Substitutions in a minibinder against a Halolamina acetyltransferase

A surface that mixes acidic side chains, exposed backbone and small hydrophobic patches poses an awkward problem: a binder must cover it while compensating the polar groups for the water they lose. The site studied here, on the ribosomal-protein-alanine N-acetyltransferase from Halolamina, was of this kind.

The target sequence, possibly one domain of the protein, was: MIRDARPADRAAISRLQQRLPEPAPELLDPTAGGELLVSTADGAVVGYLLWFPGDPTYAAEVVVHPDYRREGRGRALFEEMFDRTPEGTAIELRVAAENEGAQRLYDELGFERVAVEPDAYDFGAGYRLRAVVDGD

The starting minibinder, 74 residues long, was: MKKYKIILNLVTDEKMFNRLIGILYPYAGAEILDVKNKGKKYKVKLIVDEEDVKKAKRLVKKRVGQVKIIVKEA

A model of the two together, with the target as the first chain:
């Protein structure tokens, strides 16, 4: 199930965020302007998407707990974000050059590479990707 | 303490730009150098302490897709 995060989810989201190589806890603060979607399994939060609605929109972080990966949860999080995003809006994200699994998902979702960024992360290079929400 | 100048060229909207400046406020003094394309393109100078350079860059890169970042010791 995909839904908006609730205040009670914040501890679980923070634990998931720590799995990222470069977490940014400041971006979870509501004043940062981000929105949080969660993926749940039997009522437990097992994944999240942090995104920033705007023109353009930015998808900042997606994390799915390792035990719940390969179940389409990352795709479902992104599809919900697309459903909430006005037609014609560009959505951008970054992905590490080494993260081939996420790159495959983004390709299937219609993202295209628009830049190679050698300094995208402290740990290495990444790609900036873009998709435009269509009316279908 | 050493200070660094970070020049940002950003593509974002005004609401999200203002929120970005807000999350950087604890770490950086910010000066808007130019605004173009009906408030969609911003050129900004940040002045940060050396210890905060990586944090500031990370916050920007995790918040904005299209950005060019130039860092120089101030």
């Amino acid at each position: 199930m995909i839904r908006d995060a609730r205040p009670a989810d914040r501890a679980a989201i923070s634990r998931l965020q720590q799995r990222l190589p470069e977490p940014a806890p400041e971006l979870l603060d509501p004043t940062a302007g981000g929105e949080l979607l969660v993926s749940t399994a039997d009522g437990a939060v097992v994944g999240y998407l942090l995104w920033f609605p705007g023109d353009p929109t930015y998808a900042a972080e997606v994390v799915v707990h390792p035990d719940y990966r390969r179940e389409g949860r990352g795709r479902a999080l992104f599809e919900e974000m697309f459903d909430r995003t006005p037609e014609g809006t560009a959505i951008e994200l970054r992905v590490a050059a080494e993260n081939e699994g996420a790159q495959r998902l983004y390709d299937e979702l219609g993202f295209e590479r628009v830049a190679v960024e050698p300094d995208a992360y402290d740990f290495g290079a990444g790609y900036r990707l873009r998709a435009v929400v269509d009316g279908d | 303490m050493k200070k660094y100048k970070i020049i940002l060229n950003l593509v974002t909207d005004e609401k999200m730009f203002n929120r970005l400046i807000g999350i950087l406020y604890p770490y950086a003094g910010a000066e808007i150098l130019d605004v173009k394309n009906k408030g969609k393109k911003y050129k900004v100078k940040l002045i940060v302490d050396e210890e905060d350079v990586k944090k500031a860059k990370r916050l920007v890169k995790k918040r904005v897709g299209q950005v060019k970042i130039i860092v120089k010791e101030a």

Nothing here was measured, so the structures and the effects on binding are best read as plausible estimates from a structure prediction model.

In the starting model, the binder's first helix lay against target residues E26, A32 and G33, and its loop residues D13 and K40 reached target D55. Its second helix and the following loop ran from target E22 and L27 to the strands bearing E92 and R94. Each mutant was made from, and compared with, the best design so far, called the template.

The binder substitution D13V scored far below the template. The loop aspartate had made a hydrogen bond to the backbone of target D55, which a valine side chain cannot do. The mutant could not be placed reliably on the target, so the loss of that bond was a likely cause rather than a modelled one. D13 stayed.

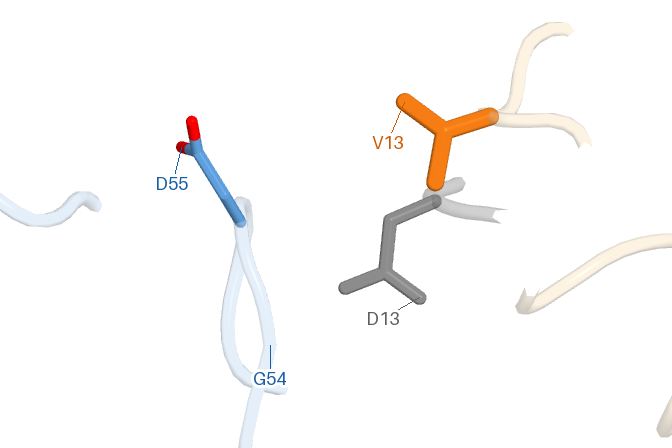
D13V is shown near target G54 and D55, with the old side chain in gray, the new one in orange and target residues in blue. Each close-up shows one of several predicted models, with close polar atoms joined by dashes; the text goes by what most predictions agree on, which may be fewer bonds.

K55Q, in the second helix, came out about level with the template. Lysine had rested against target E26 and formed a salt bridge with it, whereas glutamine made a hydrogen bond to the same residue. A neutral polar contact apparently served about as well as a charged one, and the template was unchanged.

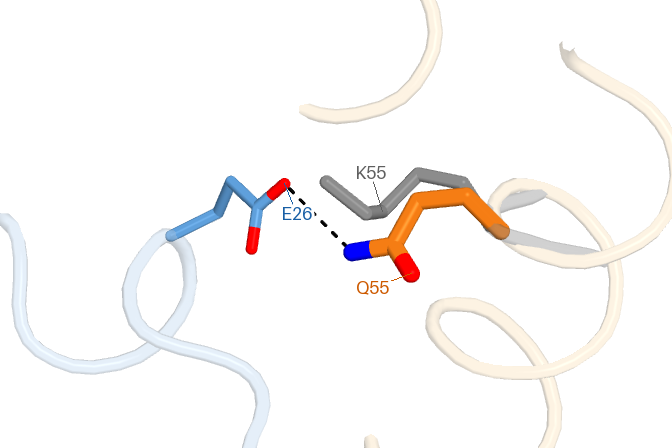
K55Q is shown beside target E26.

R19Y was predicted to bind much more tightly. In the first helix, arginine had lain against target A32 and G33, and tyrosine extended that coverage to T31. Small residues leave backbone exposed, and a flat ring probably suited this shallow surface better than a flexible charged chain. Elsewhere, binder M16 gained contact with target F52 and P53 and binder K40 settled against target D55, while binder R58 lost its packing against target E22. This mutant became the template.

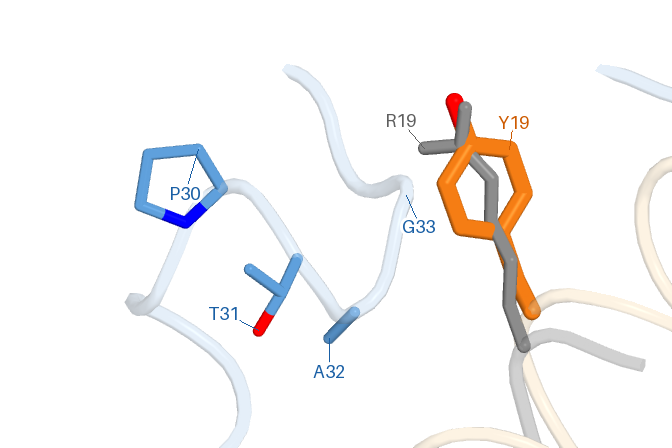
R19Y is shown with target P30, T31, A32 and G33.

Y25K, also in the first helix, came out far behind in the prediction and was dropped. Neither residue made a lasting contact with the target, so direct contacts did not explain the result. Binder Y19 gained hydrogen bonds to the backbone of target T31 and A32, but binder M16, I23 and K40 lost packing against target P53, A32 and D55, respectively. Y25 may have supported the binder's own fold.

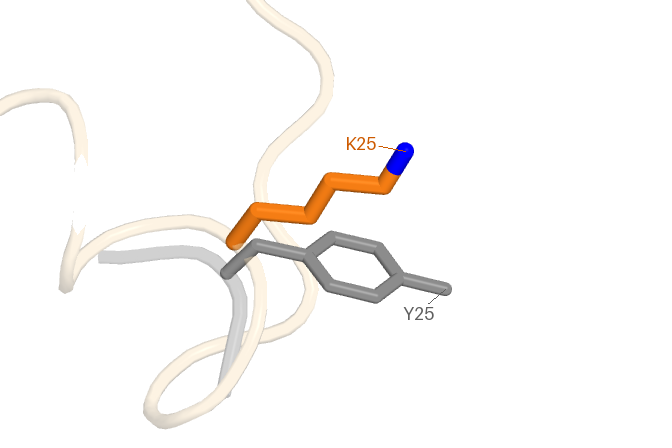
Y25K is shown with no target residue near enough to draw.

R58E was expected to hurt binding badly. In the template, this arginine of the second helix formed a salt bridge with target E26. Glutamate would bring a negative charge toward an acidic patch, and repulsion was a plausible reason why the model found no dependable binding arrangement. R58 was retained.

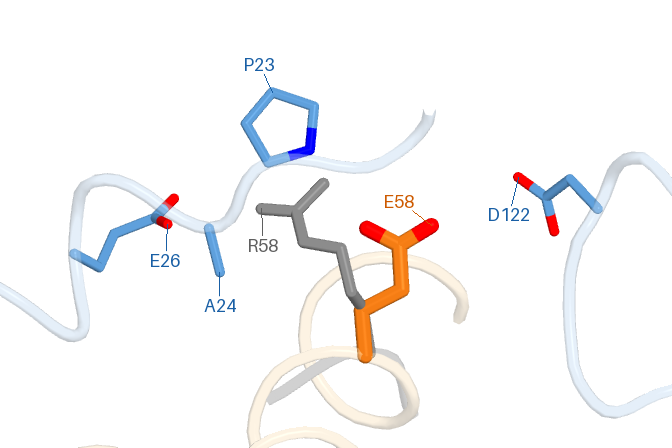
R58E is laid onto the template's pose, near target P23, A24, E26 and D122.

K61V, further along that helix, was far inferior by the score and was set aside. Valine preserved the backbone hydrogen bonds to target Y58 and R94 and still touched R94, but it lost lysine's hydrogen bond to the backbone of target D119. Binder M16, I23 and K40 also lost packing contacts, although Y19 gained a hydrogen bond to the backbone of target A32. Lysine's reach seemed to matter, and a beta-branched residue may also have suited the helix poorly.

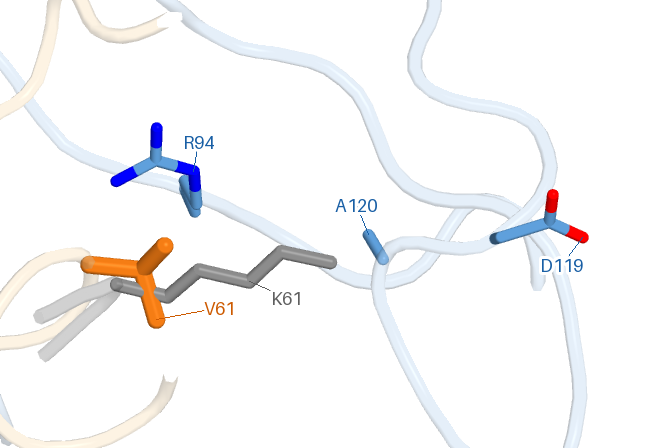
K61V is shown with target R94, D119 and A120.

The K40V mutant was predicted to bind much more weakly. The loop lysine had engaged target D55 through a salt bridge, close packing and a hydrogen bond to its backbone. Short, nonpolar valine could supply neither polar interaction, which may explain why the mutant's position on the target was uncertain. The template kept K40.

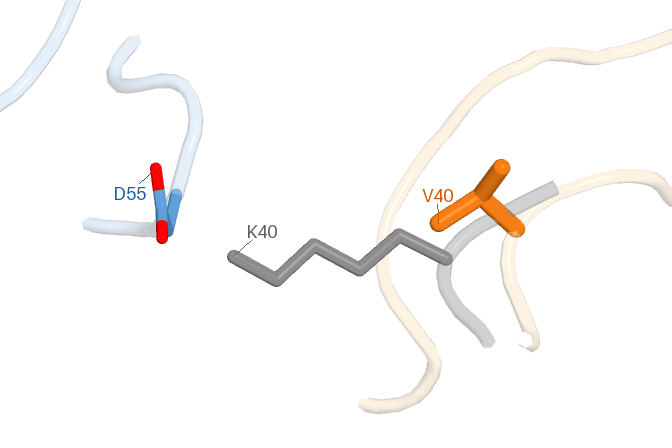
K40V is shown beside target D55.

D13K scored far below the template and was discarded. Aspartate had touched target G54 while hydrogen bonding to the backbone of D55, and with lysine no trustworthy complex emerged. A positive charge near an acidic residue was evidently not enough. Together with D13V, this suggested that the loop needed a short side chain able to accept a backbone hydrogen bond.

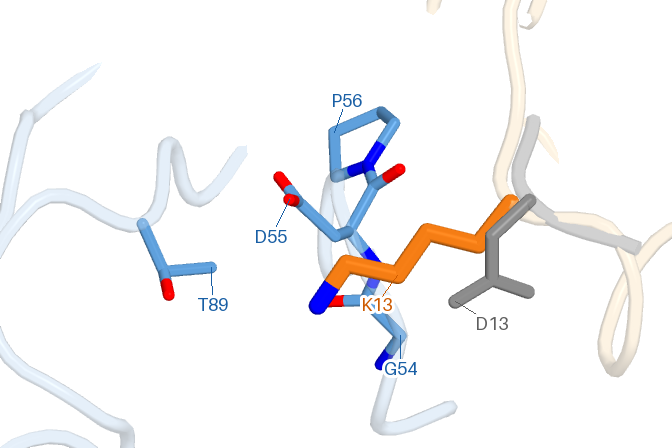
D13K is overlaid on the template's pose, with target G54, D55, P56 and T89.

With L59W, in the second helix, the design fell far behind in the prediction. Leucine had nestled against target E26 and L27, whereas the tryptophan mutant could not be positioned with any certainty. The large indole ring was probably too bulky for the space, and leucine remained.

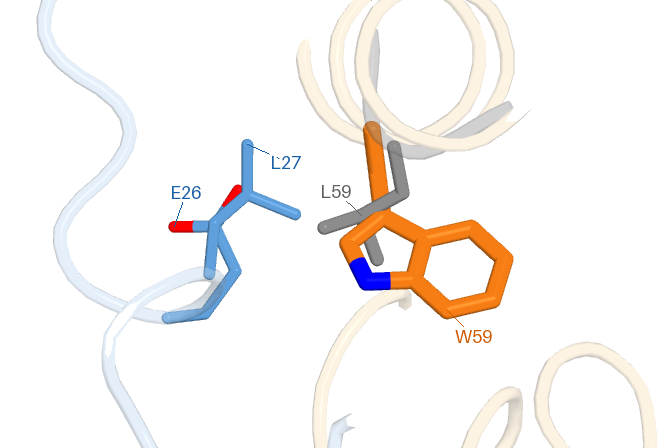
L59W is shown against target E26 and L27.

P26K came out ahead in the prediction. Proline at binder position 26 had made no persistent contact with the target, but lysine formed a salt bridge with target D29. That new charge pair was the simplest explanation, though removing a proline may also have favored the first helix. The template now carried R19Y/P26K.

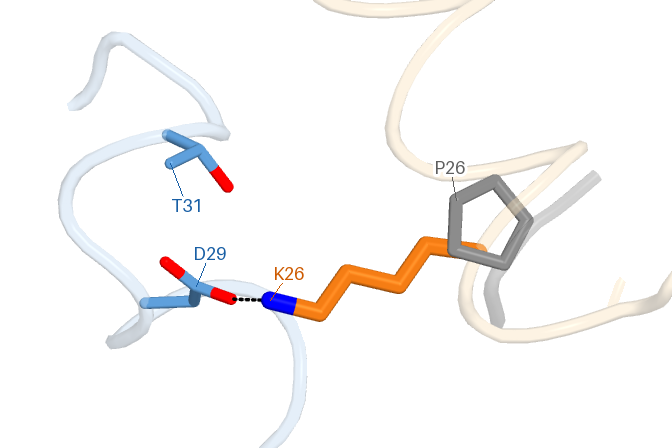
P26K is shown with target D29 and T31.

By the score, L59E was far inferior, and it was not kept. Leucine had again been lying against target E26 and L27, and the glutamate mutant had no well-defined placement. A carboxylate would be poorly accommodated between an acid and a hydrophobic side chain. Taken with L59W, the result pointed to a need for both moderate size and nonpolar character.

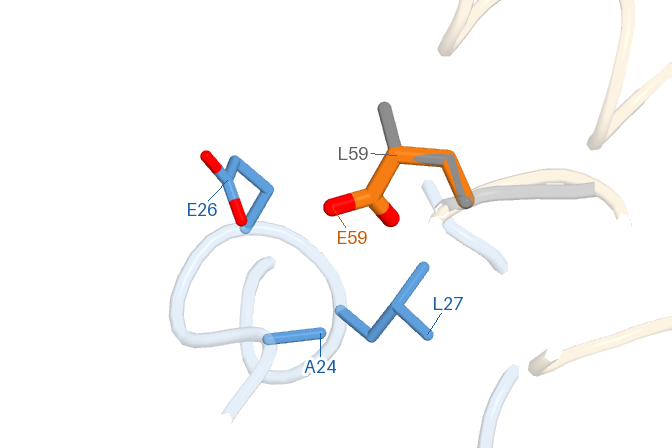
L59E is superimposed on the template's pose, near target A24, E26 and L27.

V64I was expected neither to help nor to hurt appreciably. In the loop after the second helix, both residues hydrogen bonded to target R94 through their own backbone. An extra side-chain carbon presumably had little bearing on that bond, and valine stayed.

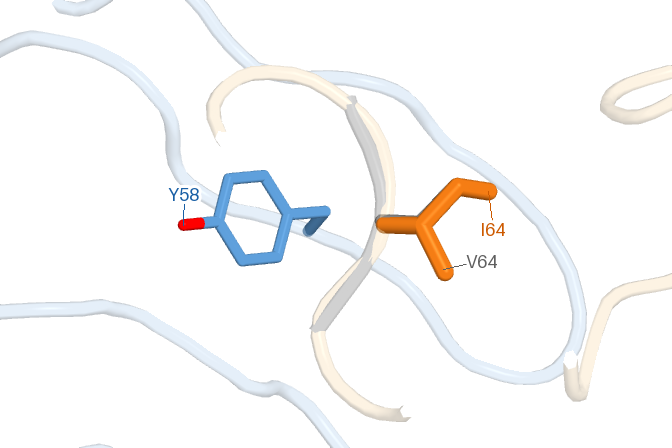
V64I is shown near target Y58.

R63W scored about the same as the template. At the end of the second helix, tryptophan kept arginine's contact with target F52 and its hydrogen bond to the backbone of A32, but no longer touched L27. Binder V11 gained contact with target P56, and binder M16 with target G33 and G54, while binder K40 lost its hydrogen bond to the backbone of target D55. Gains and losses seemed to cancel, and R63 was retained.

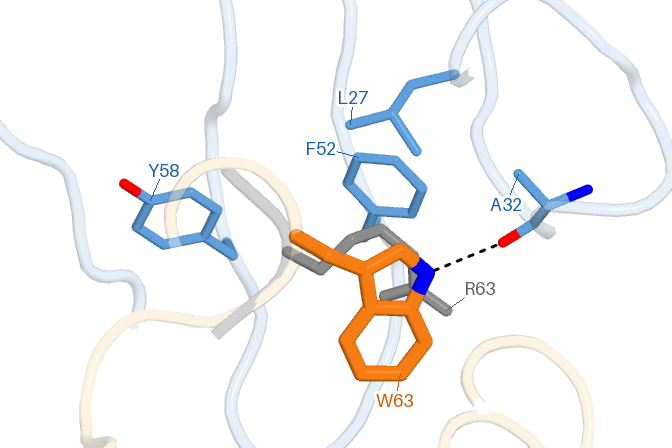
R63W is shown among target L27, A32, F52 and Y58.

M16L, in the first helix, left the prediction essentially unchanged. Methionine had touched target F52 and P53, and leucine touched F52 and G54. One set of nonpolar contacts apparently stood in for the other, so the template did not change.

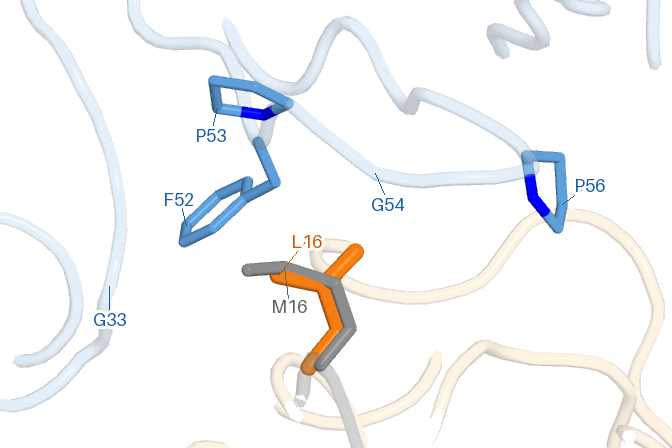
M16L is shown with target G33, F52, P53, G54 and P56.

K62I, in the second helix, scored far below the template and was dropped. Lysine had touched target A24 and E61, formed a salt bridge with E61 and hydrogen bonded to the backbone of E22. Isoleucine instead touched target L27 and made a backbone hydrogen bond to Y58. Binder M16, L59 and Q66 also lost contacts with target P53, L27 and E92, respectively. Nonpolar contact probably could not replace the long, charged side chain.

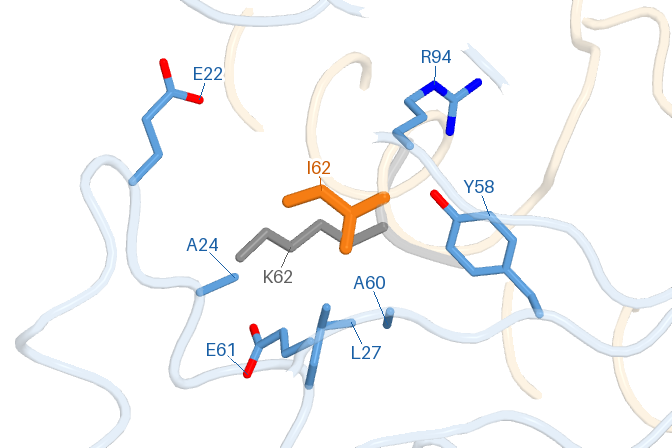
K62I is shown among target E22, A24, L27, Y58 and E61.

The M16N mutant was predicted to bind more tightly. In the first helix, asparagine gave up methionine's packing against target F52 and P53 and instead hydrogen bonded to the P53 backbone. Neighboring binder K15 also gained a hydrogen bond there, while the backbone of binder G65 lost one to target R128. Since leucine had made little difference, satisfying the backbone of this target loop seemed more valuable than covering it with hydrocarbon. The substitution was kept.

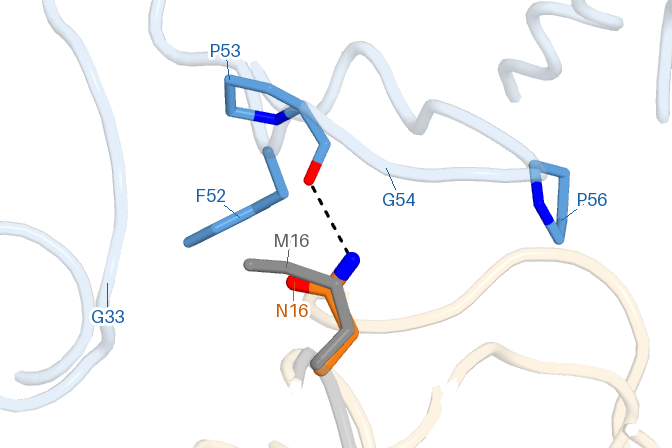
M16N is shown with target G33, F52, P53, G54 and P56.

The best design overall was M16N/R19Y/P26K, which scored far above the start and had a confidently predicted interface. Its sequence was: MKKYKIILNLVTDEKNFNYLIGILYKYAGAEILDVKNKGKKYKVKLIVDEEDVKKAKRLVKKRVGQVKIIVKEA

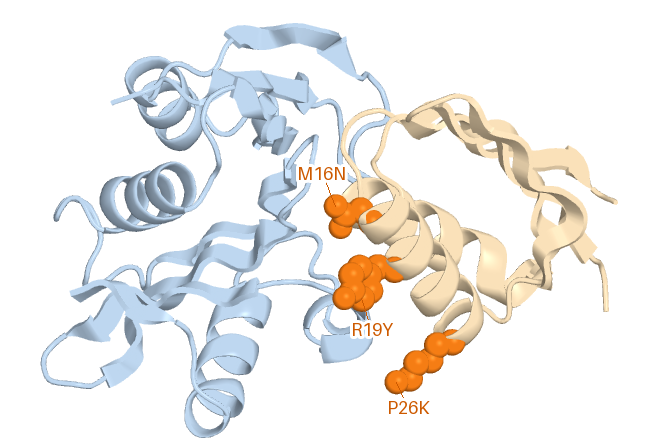
The whole final complex is shown with the target in pale blue, the binder in pale orange and the side chains that differ from the start as orange spheres.

The predictions favored a binder with long, basic side chains at positions 26, 40, 58 and 62, facing target D29, D55, E26 and E61, and a lysine at 61 reaching the backbone of target D119. They favored short polar residues, binder D13 and N16, against the target backbone from P53 to D55. Packing was best served by a tyrosine at 19 over target T31 to G33 and a leucine at 59 against target E26 and L27. Binder positions 55, 63 and 64 tolerated the alternatives tried. The changes to avoid were acids at 58 or 59, excess bulk at 59, branched nonpolar residues at 40, 61 or 62, valine or lysine at 13, and lysine in place of binder Y25, even though that residue did not consistently touch the target.